A glutamine on a loop of the target, a ketosteroid isomerase-related protein from Bacteroidota, offered a polar handle in a site otherwise rich in hydrophobic side chains. The binder was a 116-residue nanobody, numbered here sequentially along its chain. None of these binders was made or assayed; all structures and effects on binding are predictions.

Target sequence: MNNIAEQNKQTVEKFFSSIEDQNFDFFQELFTTDARGFQPFAPNGFPNNLIGAEGFYKEFSEVAARFGFKSIKFFPRLILTTEDPNFIFAQFSGNVDLAQGGKYQNQYLATFKFIDGKIFEYTEYFNPIILSKTFGIPL

Starting nanobody: QVQLVESGGGLVQPGGRLRLSCAASGFTFRYNFLQWYRQSPGTERELVAAIKPLDGATDYGDSVKGRFTISRDNAKTTVYLEMNSLKPEDTATYYCSAVSLRSEYWGRGTQVTVSS

Folding the sequences together gives this model.
């Protein structure tokens, strides 16, 4: 059993739970200062390169406020170790109720790269068709 | 510049009807959720009705469901709220709002008063 990989897997669990609990102070502790995020399937004009835990949380929180996100759940989720203990893979569904009615239910693949037990790179592959249909973004 | 201008408010007796309109300009109307909020003095704003971009799906607050109808006219860039069977508790300032993933716009509001 690789203790580094298991510790990093636990940090990925905390990544999801901190967003579900809307706990930014805890969330930002999971990241290196210079961490980066990527969203390779982001539509044109949508952010696809984010800097730091603060950049991630600001983007999420602004959208969450506009749409009154409630009952945020990342379920089901599958968090897998790889041959590199500092590279964790996740497959998960996101579930959010919108204040305007209906739900945002997307499916994701994500990778987490670690340095010294902290996330320094997060790459998120969401379904852009679901995003477009939910929020009215032309593709 | 973005504008949302509400109209159609006024004084009406219980059981009465009103139609609110919100004329919009300065943004891509058809790609926005359009919504009506209301606020009475001393309360938080509450969502009354919303209509999604593209498929036009609607949703309503529990207290107005079955009595109010939201609609949109993308050609006229206007959103409407048909208000039937009005009650004294519907008395509020009604605000038009347009939201997207990247933007949020609000009108100045129109007063609706339901009183005998």
């Amino acid at each position: 059993m690789n203790n580094i990989a298991e510790q990093n897997k636990q940090t990925v669990e905390k990544f999801f739970s901190s967003i579900e609990d809307q706990n930014f102070d805890f969330f930002q502790e999971l990241f290196t200062t210079d961490a980066r995020g990527f969203q390779p399937f982001a539509p044109n004009g949508f952010p696809n390169n984010l800097i730091g835990a603060e950049g991630f949380y600001k983007e999420f929180s602004e959208v969450a406020a506009r749409f009154g996100f409630k009952s945020i759940k990342f379920f089901p989720r599958l968090i897998l170790t790889t041959e590199d203990p500092n590279f964790i893979f996740a497959q998960f569904s996101g579930n959010v109720d919108l204040a305007q009615g209906g739900k945002y239910q997307n499916q994701y693949l994500a990778t987490f790269k670690f340095i010294d037990g902290k996330i320094f790179e997060y790459t998120e592959y969401f379904n852009p068709i679901i995003l477009s249909k939910t929020f009215g973004i032309p593709l | 510049q973005v504008q949302l201008v509400e109209s159609g408010g006024g004084l009406v007796q219980p059981g009465g009807r009103l139609r609110l309109s919100c004329a919009a300009s300065g943004f891509t109307f058809r790609y926005n959720f359009l919504q009506w909020y209301r606020q009475s003095p001393g309360t938080e704003r509450e969502l009354v009705a919303a209509i999604k971009p593209l498929d036009g799906a609607t949703d309503y607050g529990d207290s107005v469901k079955g009595r109010f109808t939201i609609s949109r006219d993308n050609a006229k860039t206007t959103v409407y709220l048909e208000m039937n069977s009005l009650k004294p508790e519907d008395t509020a300032t009604y605000y038009c709002s347009a939201v997207s993933l990247r933007s949020e716009y609000w009108g100045r509001g129109t007063q609706v008063t339901v009183s005998s």

In the starting model, that glutamine, target Q100, formed a hydrogen bond with binder Q35 and lay against binder F33, A50 and D59. CDR3 met the target's helices and the loop carrying target F46, while CDR1 and CDR2 reached target G136 and P138. Each design was compared with the parent sequence, meaning the best one up to that point.

The first design carried Y31R in CDR1, where the tyrosine had rested on target P138. This substitution was expected to reduce affinity sharply, and no reliable binding mode emerged. Aromatic rings stack well on proline, and a flexible, charged arginine probably made a poor stand-in.

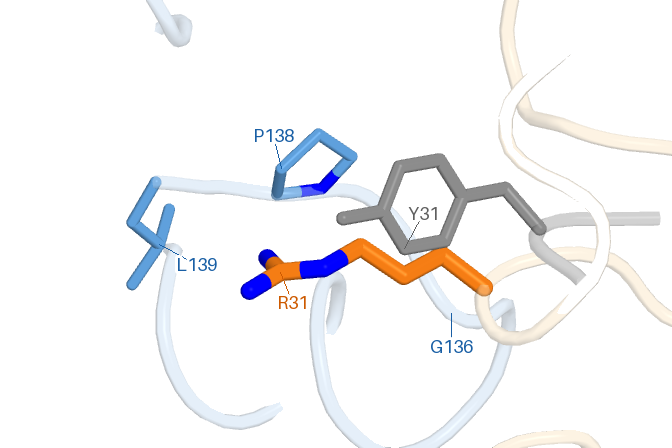
Y31R near target G136, P138 and L139, with the old side chain in gray, the new one in orange and target residues in blue. Throughout, dashed lines are the polar contacts of just the one model drawn; a bond that most other predictions lack is treated as absent in the text.

S103G removed a CDR3 side chain that only grazed target R66. A large loss of affinity was predicted, with no dependable model of the complex. So light a contact hardly explains this, but glycine's extra freedom may have loosened the loop.

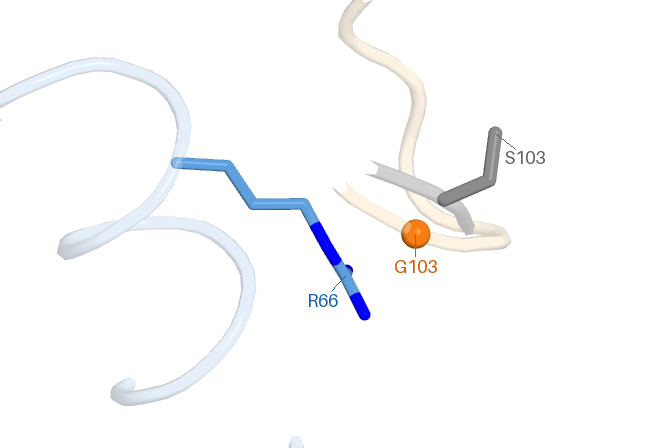
S103G beside target R66, overlaid on the parent's pose.

L101E replaced a CDR3 leucine nestled among target F46, V63, F67, L131, F135 and I137, its backbone hydrogen-bonded to target R66. Affinity was expected to fall steeply, and the binder could not be placed with confidence. Burying a carboxylate in this oily pocket would likely strip away its water without supplying a compensating partner.

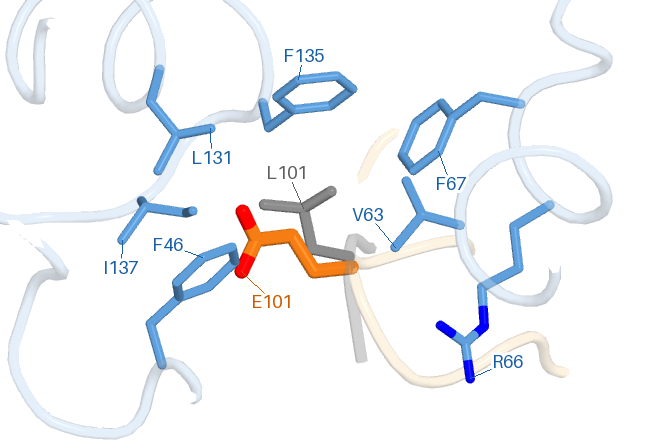
L101E, overlaid on the parent's pose, among target F46, V63, R66, F67, L131, F135 and I137.

S103P put proline in place of the serine at the edge of target R66. It too was expected to reduce affinity greatly, leaving the pose uncertain. With both flexible glycine and rigid proline faring badly, this position may have mattered for the shape of CDR3.

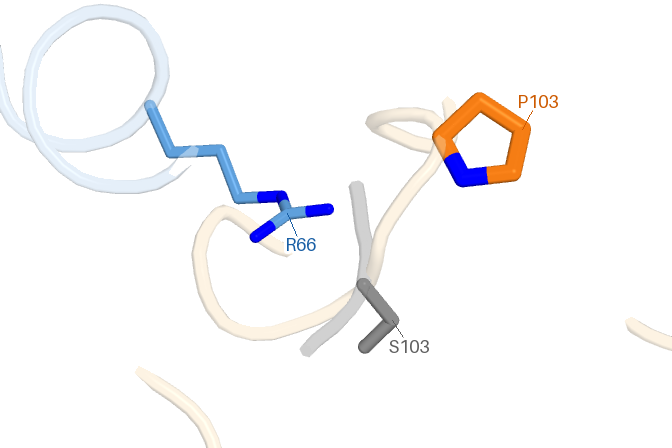
S103P next to target R66, superimposed on the parent's pose.

V99L+R102W changed two CDR3 residues: the valine had touched target F67, and the arginine had donated a hydrogen bond to the backbone of target G45. The pair was expected to enhance affinity and became the parent sequence. Binder L99 now reached target R66 and Q100 as well as F67, while binder W102 lay against target F46 and P47. Broader nonpolar contact plausibly outweighed the lost hydrogen bond, though neither substitution can be credited alone.

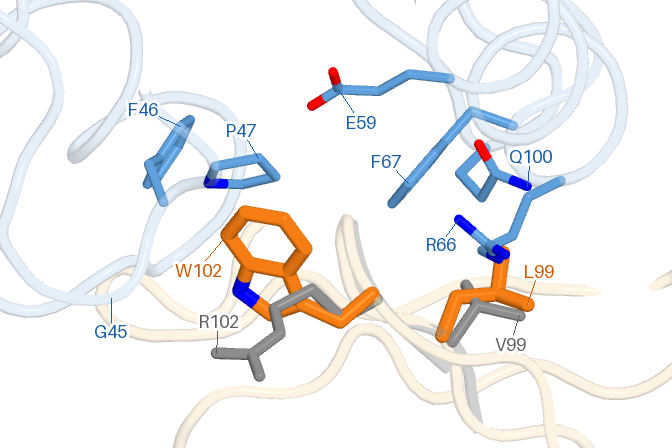
V99L+R102W with target G45, F46, P47, E59, R66, F67 and Q100.

Y31R was then tried on this parent, again replacing the ring on target P138. The expectation was reduced affinity, though less severely than before. Binder R31 touched target G136 and P138, but elsewhere binder W102 lost target P47 and binder E104 lost target R66. The arginine may have shifted the whole binder slightly, at a cost to CDR3.

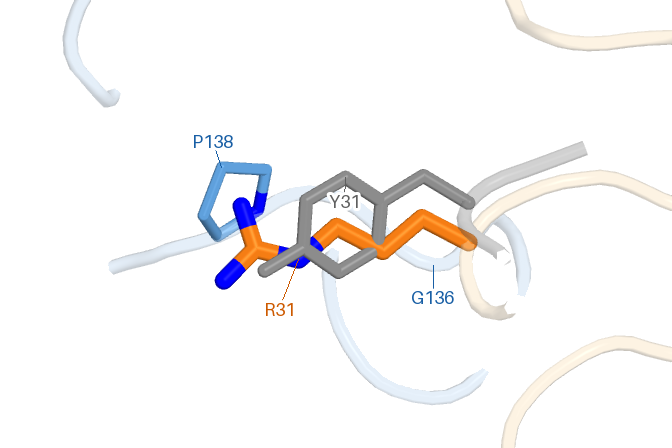
Y31R alongside target G136 and P138.

In CDR2, A50N enlarged an alanine that sat against target Q100. Predicted affinity dropped heavily, and no trustworthy pose was found. Asparagine can hydrogen-bond with glutamine, but there was probably too little room here.

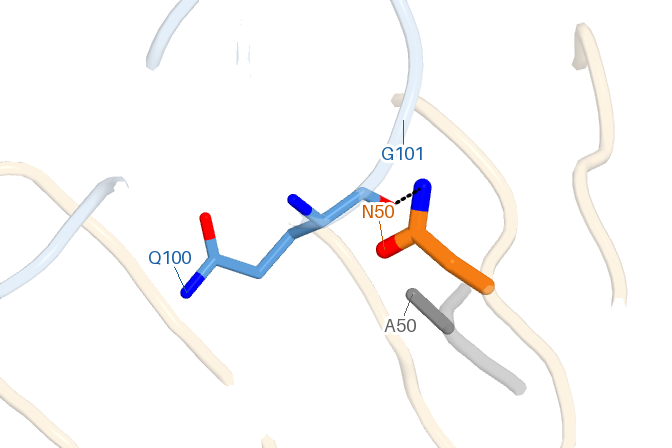
A50N facing target Q100 and G101.

S100I altered a CDR3 serine that just brushed target R66 and F67. This design was expected to bind far more weakly and gave no convincing complex. Isoleucine might seem suited to a nearby phenylalanine, yet its branched bulk may have crowded the loop.

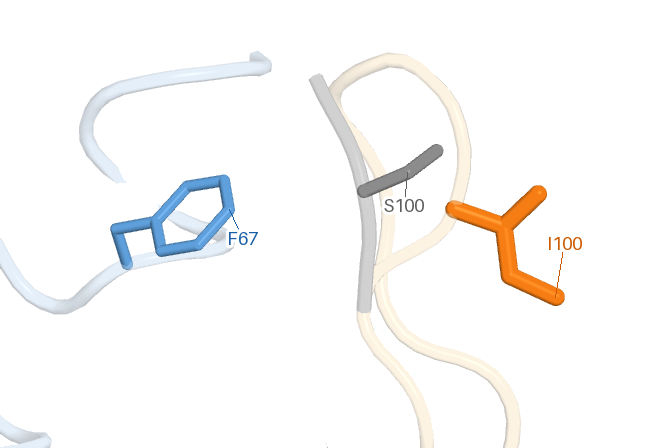
S100I near target F67, overlaid on the parent's pose.

Y31M+P53S exchanged the tyrosine on target P138 and a CDR2 proline on target G136. Together they were expected to reduce affinity substantially, and the binding mode became unclear. Both rings facing this target loop were gone, possibly costing packing and rigidity, but their separate effects remained unknown.

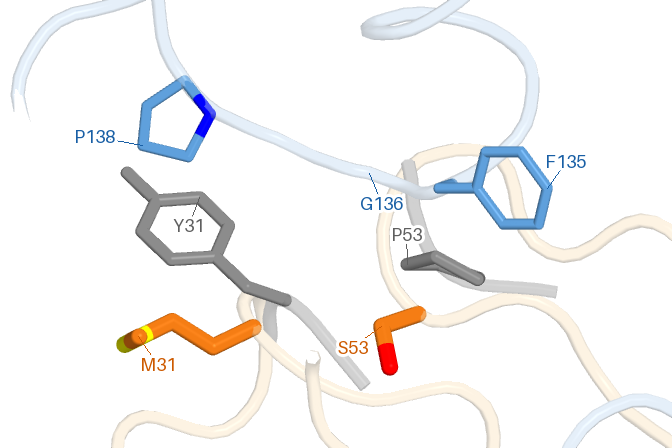
Y31M+P53S, placed on the parent's pose, with target F135, G136 and P138.

Y31M+E104Y combined the same substitution opposite target P138 with one at a CDR3 glutamate lying against target R66. Much weaker binding was predicted, again without a credible pose. Losing a negative charge beside the arginine could have hurt, although Y31M appeared in both pairs and might have been enough by itself.

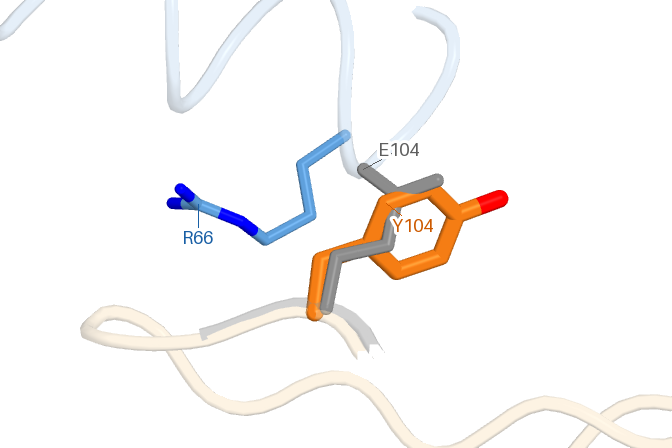
E104Y beside target R66, superimposed on the parent's pose.

L101W changed the leucine in the pocket, which in this parent touched target F46, V63, L131, F135 and I137. The substitution was expected to enhance affinity and was carried forward. Binder W101 kept those partners and the backbone hydrogen bond to target R66, although binder W102 lost contact with target P47. The larger indole probably filled the pocket more completely, its nonpolar surface suiting the walls as glutamate had not.

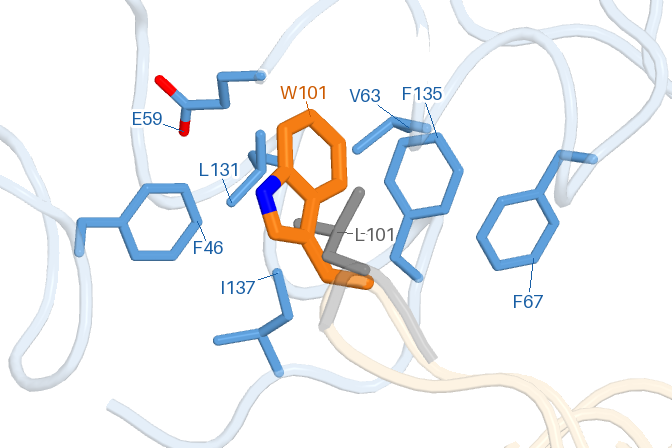
L101W among target F46, E59, V63, F67, L131, F135 and I137.

P53N+E104W replaced the proline on target G136 and the glutamate on target R66. A steep decline in affinity was expected, and the model offered no firm placement. Tryptophan can stack on arginine but cannot match its charge; equally, the missing proline may have been responsible.

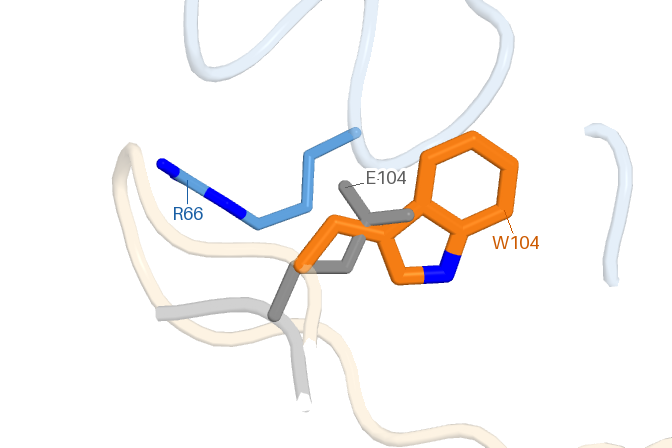
E104W near target R66, overlaid on the parent's pose.

P53W changed only the proline against target G136. This was expected to reduce affinity drastically, with no well-defined complex. Glycine lets a partner come close to the backbone, and a compact proline may have fitted there while also bracing CDR2, roles that serine and asparagine might likewise fill poorly.

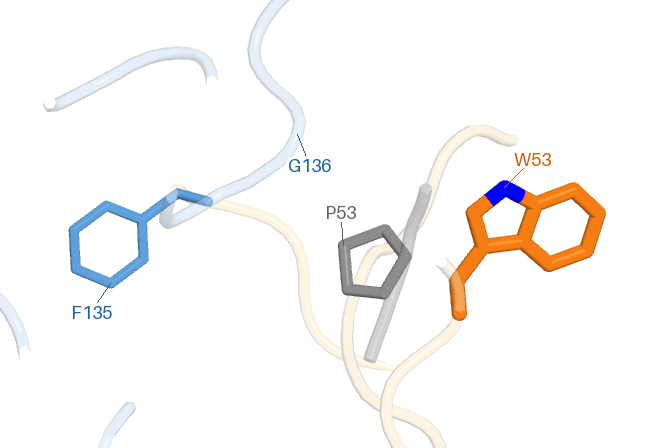
P53W opposite target F135 and G136.

A50Y+S100G altered the alanine against target Q100 and the serine skimming target R66 and F67. The computed outcome was a major loss of affinity, with the pose unresolved. As with A50N, crowding at the glutamine was plausible, but added flexibility in CDR3 could also have contributed.

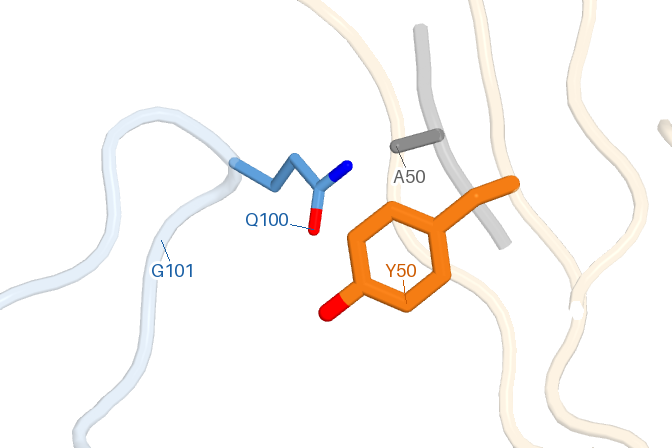
A50Y next to target Q100 and G101.

Y31W+S103D replaced the tyrosine on target P138 and the serine whose backbone, in this parent, hydrogen-bonded to target R66. The combination was expected to reduce affinity by a wide margin. Binder W31 touched target G136 and P138, whereas binder D103 lost the hydrogen bond and made only glancing contact with the arginine. An acid placed near a base thus did not ensure a salt bridge. CDR3 may have been distorted, though the tryptophan's share could not be separated.

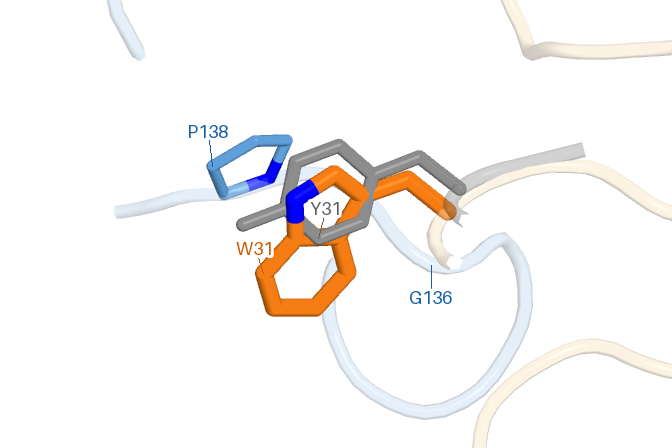
Y31W by target G136 and P138.

D59N neutralized a CDR2 aspartate that lay against target Q100 and G101. Enhanced affinity was expected, and the substitution was kept. Binder N59 touched the same residues, so the contacts did not explain the gain. A neutral amide may simply be easier than a carboxylate to shield from water against this uncharged patch.

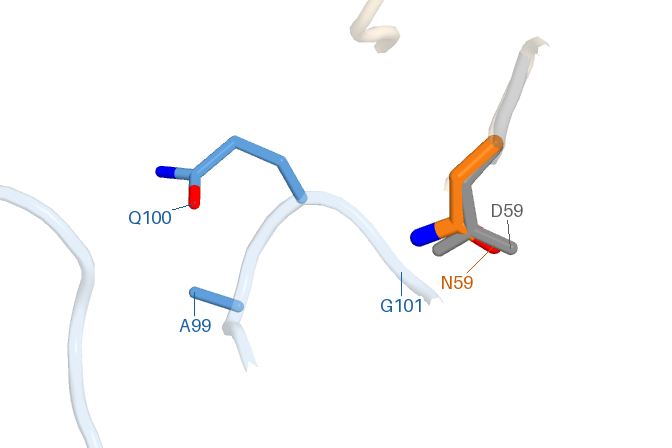
D59N with target A99, Q100 and G101.

The best design overall carried D59N+V99L+L101W+R102W. It was expected to bind far more strongly than the starting nanobody, and its interface was modelled with confidence. In that model, binder W102 hydrogen-bonded to the backbone of target G45 and packed against target G45, F46 and I137, while binder K52 hydrogen-bonded to the backbone of target G101.

Final nanobody: QVQLVESGGGLVQPGGRLRLSCAASGFTFRYNFLQWYRQSPGTERELVAAIKPLDGATNYGDSVKGRFTISRDNAKTTVYLEMNSLKPEDTATYYCSALSWWSEYWGRGTQVTVSS

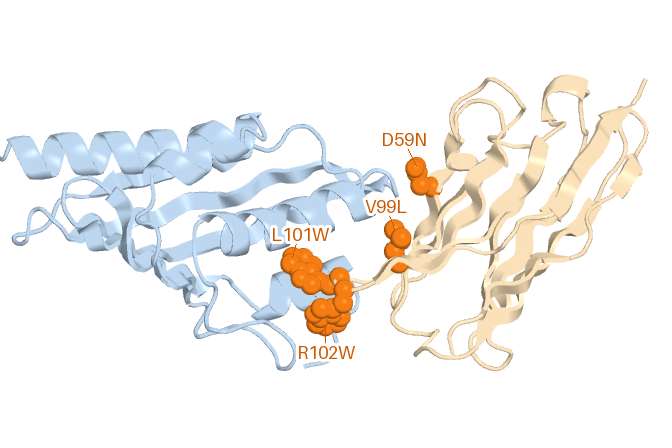
The whole final complex, with the target in pale blue, the binder in pale orange and side chains that differ from the start as orange spheres.

Against this target, the predictions favored a large hydrophobic side chain at binder position 101, with tryptophan preferred to leucine in the pocket of target F46, V63, L131, F135 and I137. Leucine at binder 99 and tryptophan at 102, supported only as a pair, extended that packing. Around target Q100, the favored arrangement kept binder F33, the hydrogen bond from binder Q35 and a small alanine at 50, with a neutral asparagine at 59.

The predictions also favored retaining binder Y31 and P53 against the target's G136 to P138 loop, and binder S100 and S103 despite their modest contacts. Binder E104 beside target R66 seemed worth keeping, although it was only changed in pairs. They argued against a negative charge in the pocket, extra bulk at binder 50, 53 or 100, arginine at 31, and glycine or proline at 103.